The target was an AlpA family transcriptional regulator from Pseudomonadota, or possibly one domain of it. The site was a largely helical surface, with aromatic and aliphatic side chains bordered by charged ones.

Target sequence: MTDDSRELLRQAYEGKSLTTAQAAAYLNLSPNTLSRWRWSGDGPRFHKFGRAVRYDRADLDEWIAQTACDSTTGEAA

The starting design was a 79-residue minibinder: NRFIRMYRKHTRILEEVVKEEKNKKAKKEQKKLLKRLKRQLKKIERAAAKGNSKAMLKAITKFIEAAGQIFRIAEASSN

Backbone model:
């Protein structure tokens, strides 16, 4: 039932340089959300190689840790 | 915390990978890795609660290493 999502997650855990689809599966987001964040300047760091977009998994992890901890210290009521 | 829920979802997926494993030796190894992964999940939760991004990142790295090994073992045993 979730074979495509599981496969993308597997690839994300085994890889270091992720496609948008792999990064989205890793973050539990839609690929469209990541694409919108690239335009708006929100979200994790990415790299472009021509038209190809890649996310370093280390950058995703760093972004998660910063974002989660900022949310904790600056949480709104 | 949405990221805590994310890692819990990943853990549930990995539990299913282990449950589906038919090779008994592989499953035993996967269970050890799952236990380590769950220990790191608790560290992720605690670090996030304290706002300690450095500790959180360290625990995330170890969580990922264990998860990756579970996936690699499952892939190898399915051939």
């Amino acid at each position: 039932m979730t074979d495509d999502s599981r496969e993308l997650l597997r690839q994300a855990y085994e890889g270091k340089s992720l496609t948008t689809a792999q990064a989205a599966a890793y973050l539990n987001l839609s690929p469209n959300t990541l694409s919108r964040w690239r335009w708006s300047g929100d979200g994790p760091r990415f790299h472009k190689f021509g038209r190809a977009v890649r996310y370093d998994r280390a950058d995703l992890d760093e972004w998660i840790a910063q974002t989660a901890c900022d949310s904790t210290t600056g949480e709104a009521a | 915390n949405r990221f805590i829920r994310m890692y819990r979802k990943h853990t549930r997926i990995l539990e299913e990978v282990v449950k589906e494993e038919k090779n008994k030796k592989a499953k035993k190894e996967q269970k050890k890795l799952l236990k380590r992964l769950k220990r790191q999940l608790k560290k992720i939760e605690r670090a996030a609660a304290k706002g300690n991004s450095k500790a959180m990142l360290k625990a995330i790295t170890k969580f990922i290493e264990a998860a990756g090994q579970i996936f690699r073992i499952a892939e190898a045993s399915s051939n």

Its first and third helices made most of the contacts, facing target residues that included L9, Y13, Y26 and the stretch from D61 to C69. All structures and binding outcomes here were computed, with nothing measured in the laboratory.

## Trial 1: A49L

The effect of A49L on binding was predicted to be neutral. Alanine, in the binder's second helix, only grazed the target's T72, and the larger leucine did no more.

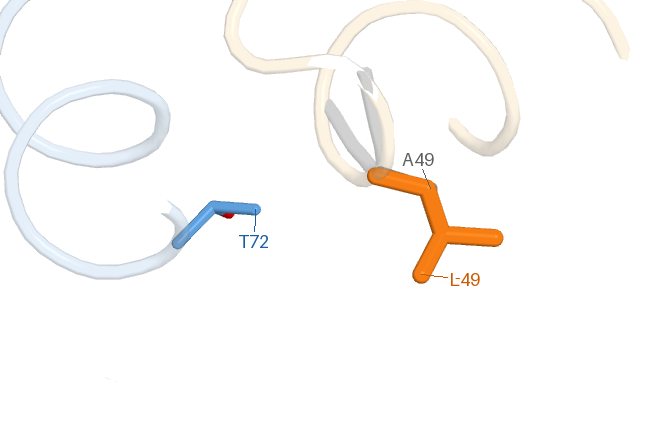
A49L near target T72, with the old side chain in gray, the new one in orange and target residues in blue. Throughout, dashed lines are the polar contacts of just the one model drawn; the description keeps to bonds found in a majority of the models.

## Trial 2: A67M

A67M probably made no difference to modelled binding. Both side chains rested against the target's Y13 from the third helix. Binder F71 picked up a contact with target E14, but the longer methionine found no new partner itself.

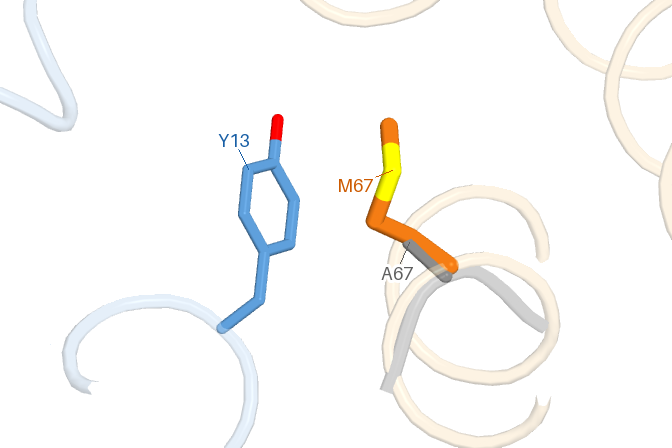
A67M beside target Y13.

## Trial 3: Y7R+R72Q

Y7R+R72Q left predicted binding essentially unchanged. In the first helix, arginine traded tyrosine's packing on target I64 for hydrogen bonds to Y13 and Y26 and a salt bridge with D61. Glutamine at 72 stayed against target E14 and added a backbone hydrogen bond. Polar groups must shed water to pair up, which may explain why the new bonds brought no net gain.

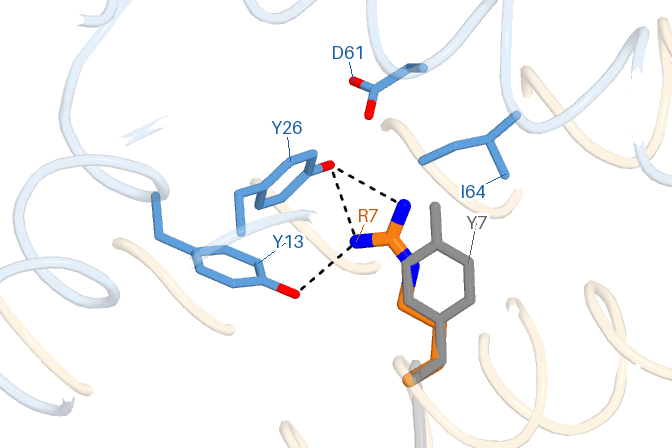
Y7R with target Y13, Y26, D61 and I64.

## Trial 4: G68A

The predicted effect of G68A on binding was positive, and it was carried forward. Both residues only brushed the target's Y13 and E14, so the contacts didn't explain the gain. Alanine favors a helix more than glycine does, and may have steadied the binder's third helix.

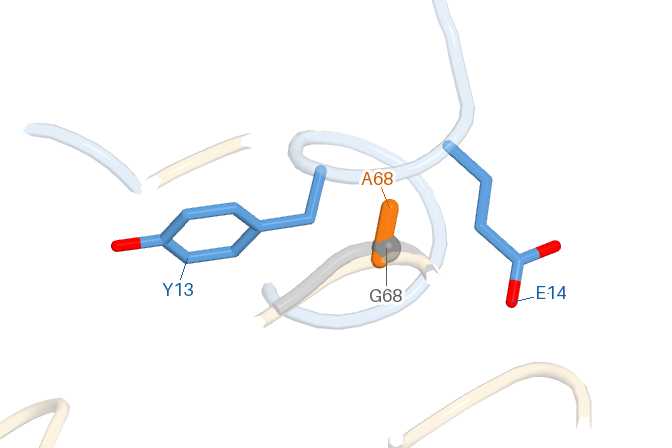
G68A near target Y13 and E14.

## Trial 5: K9M

K9M probably impaired binding, by the prediction, compared with the best design so far. Lysine in the first helix had hydrogen-bonded to N28, in a target loop. Methionine lay against N28 but lacked a side-chain donor, a possible cost in this design.

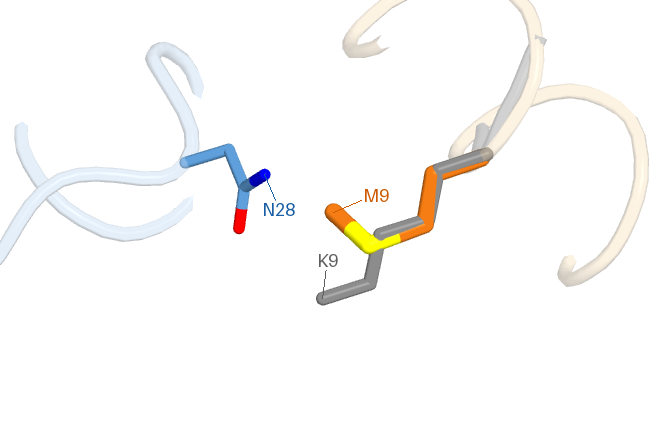
K9M beside target N28.

## Trial 6: F3Y+A47G

F3Y+A47G was predicted to weaken binding to the target. Tyrosine kept phenylalanine's contacts with target W63, I64, T67 and A68, while position 47 barely reached target C69 either way. A hydroxyl might have suited that largely nonpolar patch poorly, or glycine might have loosened the second helix; the pair couldn't be separated.

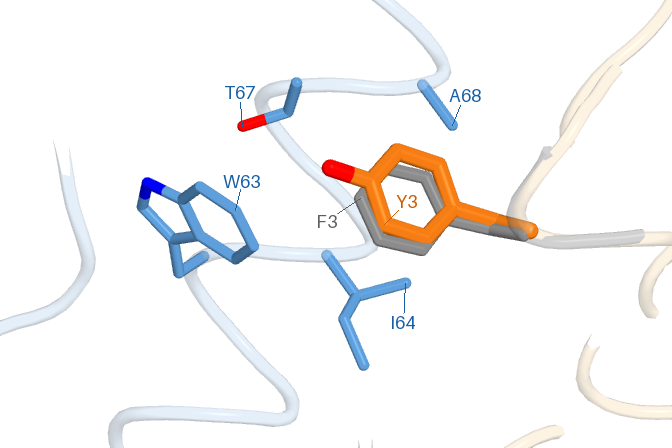
F3Y against target W63, I64, T67 and A68.

## Trial 7: E20Q+M56W

The computed effect of E20Q+M56W on binding was negative. Neutral glutamine gave up the salt bridge with target R6. Tryptophan at 56 kept target A65 and A68 but exchanged C69 for I64, and the binder's nearby I60 lost touch with target D61. Either the missing charge or the bulky ring could have been responsible.

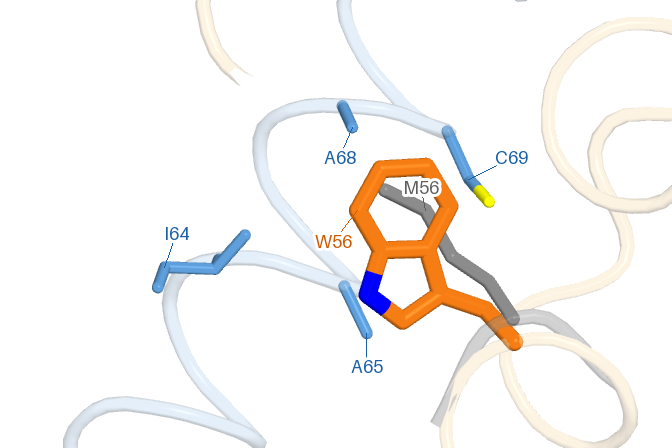
M56W with target I64, A65, A68 and C69.

## Trial 8: F3L+E75K

F3L+E75K probably impaired modelled binding, and by a large margin. The smaller leucine no longer reached the target's W63. At the end of the third helix, lysine replaced a salt bridge to target R10 with two positive charges side by side. Both changes plausibly hurt, though neither was tested alone.

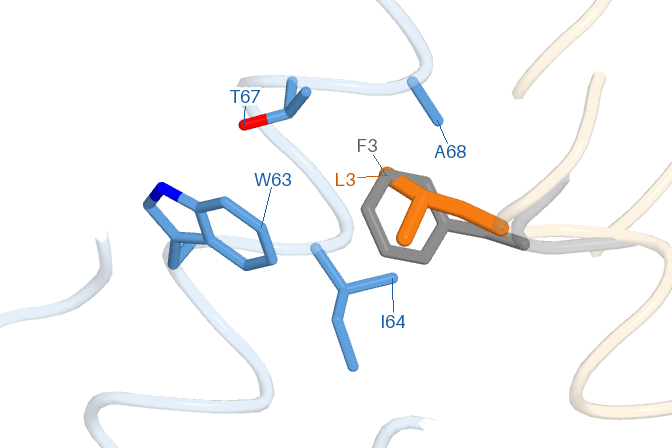
F3L with target W63, I64, T67 and A68.

## Trial 9: S53R+E75P

S53R+E75P weakened predicted binding to the target. Arginine kept serine's contacts with target A65 and C69 and added a hydrogen bond to Q66. Proline, which tends to disrupt helices, lost the salt bridge to target R10, and binder R72 came away from target E14. Those losses may have outweighed the new bond.

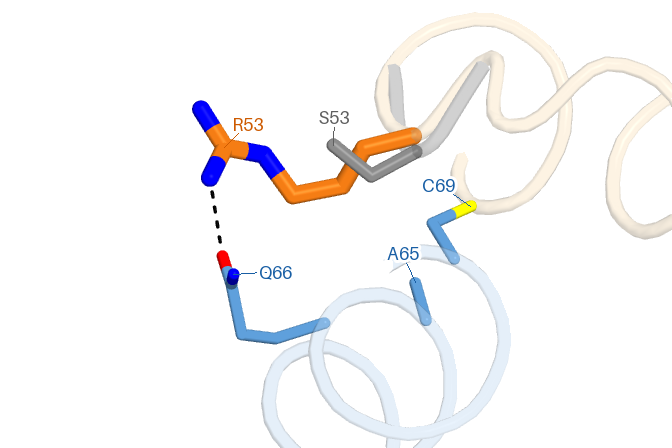
S53R with target A65, Q66 and C69.

## Trial 10: Y7F+I64A

The effect of Y7F+I64A on binding was computed to be positive, and both mutations joined G68A in the best design so far. Phenylalanine packed on the target's I64 as tyrosine had, minus the hydroxyl. Alanine at binder position 64 kept target Y13 but let go of R57. Meanwhile, binder M6 and I60 both gained contact with target I64. Trimming the two side chains perhaps let the helices settle more snugly, but neither mutation could be credited alone.

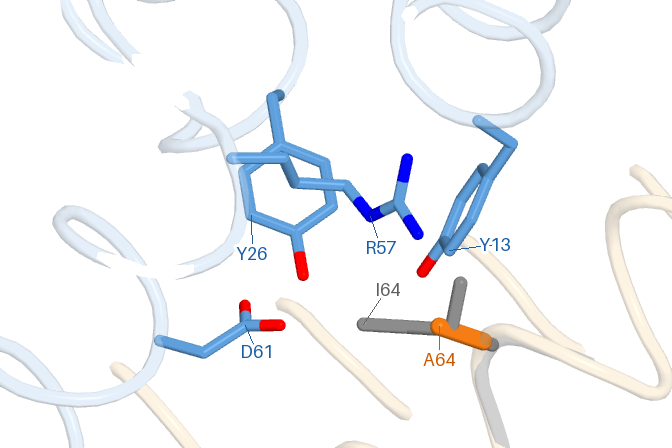
I64A in the binder, with target Y13, Y26, R57 and D61.

## Trial 11: F3Y+A67I

F3Y+A67I probably impaired binding, according to the prediction. Tyrosine again kept the same four partners, and isoleucine still touched target Y13. Elsewhere, binder M56, I60 and F63 lost contact with target C69, I64 and Y13, respectively. Methionine had been tolerated at 67 in an earlier design, so isoleucine's branching near the backbone was a likelier problem than size alone. F3Y was also a suspect, having now appeared in two losing pairs.

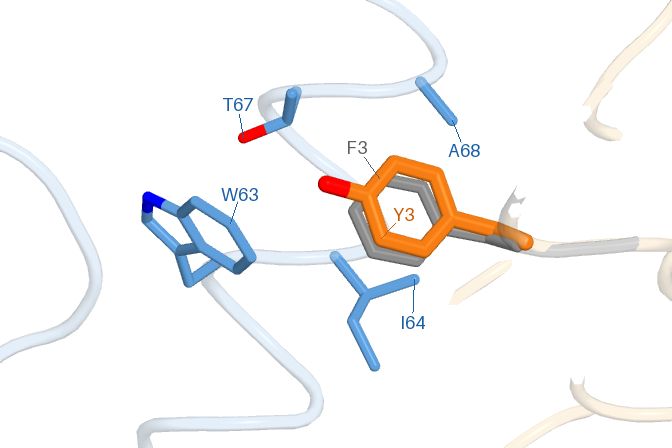
F3Y with target W63, I64, T67 and A68.

## Trial 12: K28R+S53A

K28R+S53A was predicted to leave binding about where it was. Binder position 28 made no lasting contact with the target as either residue. Alanine at 53 kept target C69 but lost A65, while the backbone of binder A48 gained a hydrogen bond to target T72.

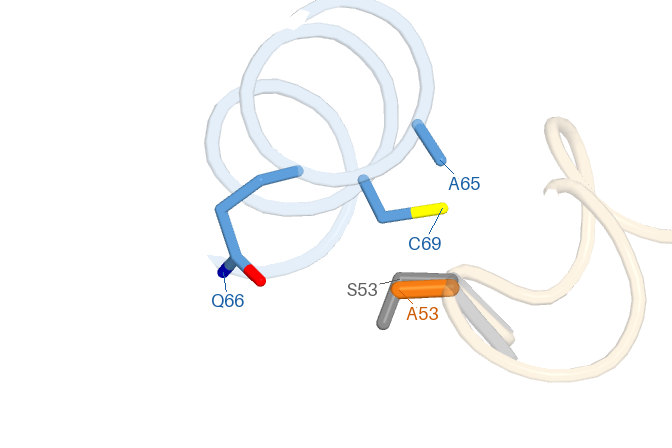
S53A near target A65, Q66 and C69.

## Trial 13: T61R+R72M

The modelled effect of T61R+R72M on binding was neutral. Arginine at 61 formed a salt bridge with target E62, where threonine had made no stable contact. Methionine lay against target E14 as arginine had, without the positive charge. The two changes may have offset each other, or both may have mattered little.

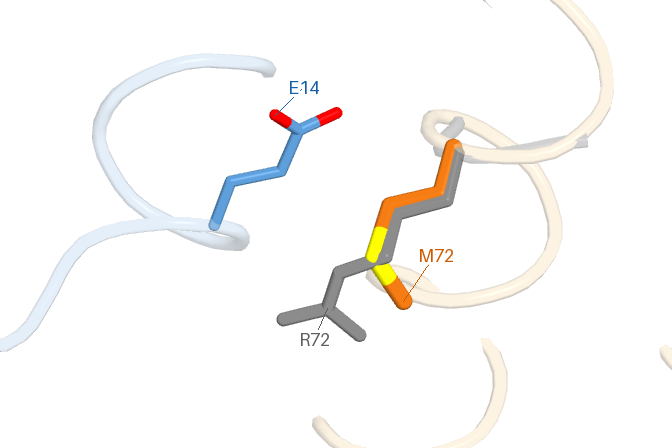
R72M beside target E14.

## Trial 14: K9M

K9M, now in the design carrying Y7F+I64A, probably made no difference to predicted binding. The hydrogen bond to target N28 disappeared again, and binder M6 lost target I64, but this time the new methionine touched target M1 as well as N28. That extra packing may have compensated, so the value of the lysine seemed to depend on its surroundings.

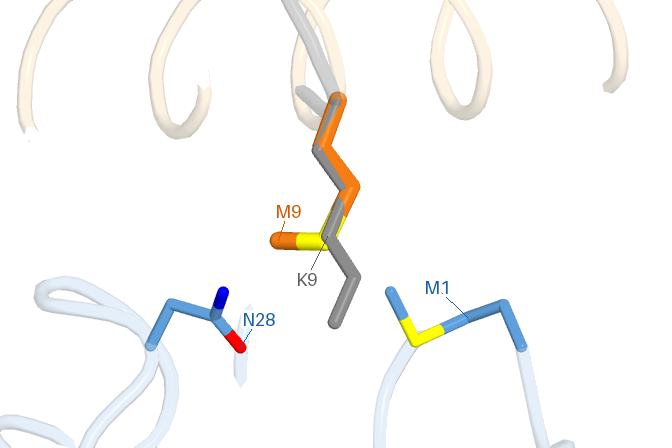
K9M with target M1 and N28.

## Trial 15: I60Y

I60Y greatly weakened predicted binding to the target. Isoleucine, in the third helix, had packed on target D61 and I64. Tyrosine kept D61 and hydrogen-bonded to target Y26, but gave up I64. Binder L57 and F63 also lost their contacts with target E62 and Y13. The ring was probably too large for this central position, disturbing more packing than one hydrogen bond could repay.

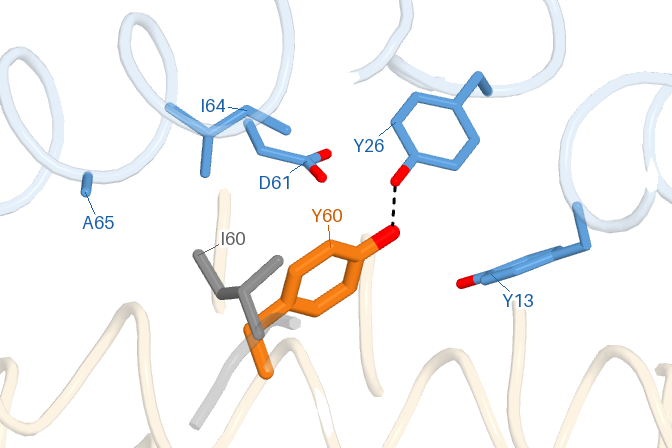
I60Y among target Y13, Y26, D61, I64 and A65.

## Trial 16: S53A

The effect of S53A alone on binding was predicted to be neutral. Alanine touched target A65 and C69 just as serine had, suggesting that the hydroxyl contributed little.

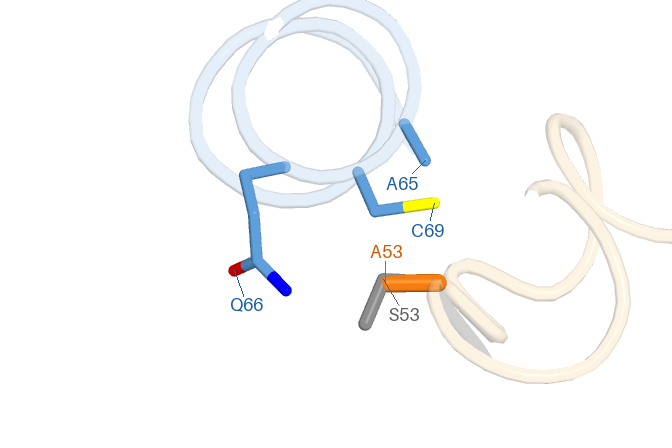
S53A with target A65, Q66 and C69.

## Trial 17: E29K

E29K probably made no difference to computed binding. Neither side chain held a contact with the target from this second-helix position, which likely explains why the charge could be reversed. Binder I13 gained a contact with target R6, to no evident benefit.

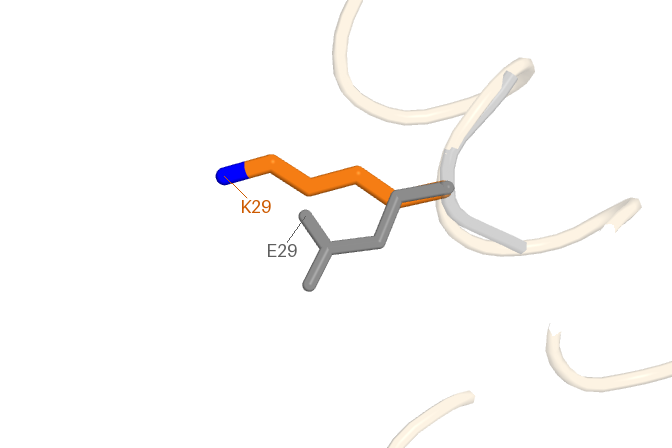
E29K, with no target residue close enough to be drawn.

## The final design

The best design overall came from trial 10 and carried Y7F+I64A+G68A. It was predicted to bind far better than the starting design, and its interface was modelled with confidence.

Final sequence: NRFIRMFRKHTRILEEVVKEEKNKKAKKEQKKLLKRLKRQLKKIERAAAKGNSKAMLKAITKFAEAAAQIFRIAEASSN

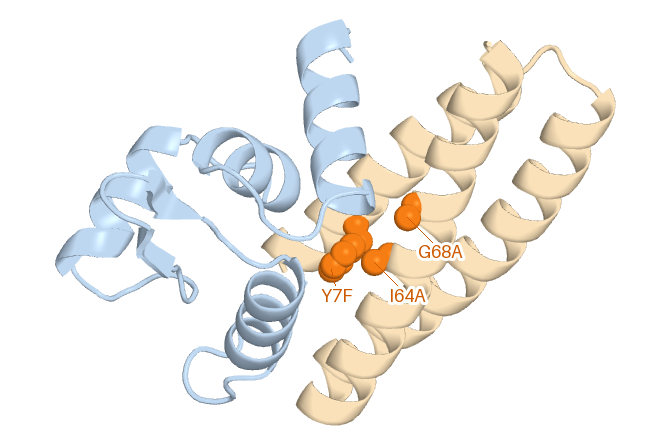
The whole final complex, with the target in pale blue, the binder in pale orange and side chains that differ from the start as orange spheres.

The predictions favored a closely fitting, mostly nonpolar face on the binder's first and third helices. Around the target's I64, that meant phenylalanine at binder positions 3 and 7, methionine at 6 and 56, and isoleucine at 60. Against the target's Y13, it meant alanines at 64, 67 and 68, flanked by F63 and F71. Binder H10 hydrogen-bonded to target Y13 and the backbone of Y26, though it was never varied.

At the edges, the favored design paired binder E20 with target R6 and binder E75 with target R10. Designs lacking either salt bridge fared worse, as did those replacing F3, although a second mutation was always present. Binder K9, bonded to target N28, was the safer choice at its position, while 28, 29 and 49 tolerated the substitutions tried.

The predictions argued most clearly against a bulky tyrosine at 60, and for alanine over glycine at 68. They also cast doubt on tryptophan at 56, isoleucine at 67, and lysine or proline at 75. No design that added polar bonds through a larger side chain came out ahead; for this target, the predictions favored a snug fit.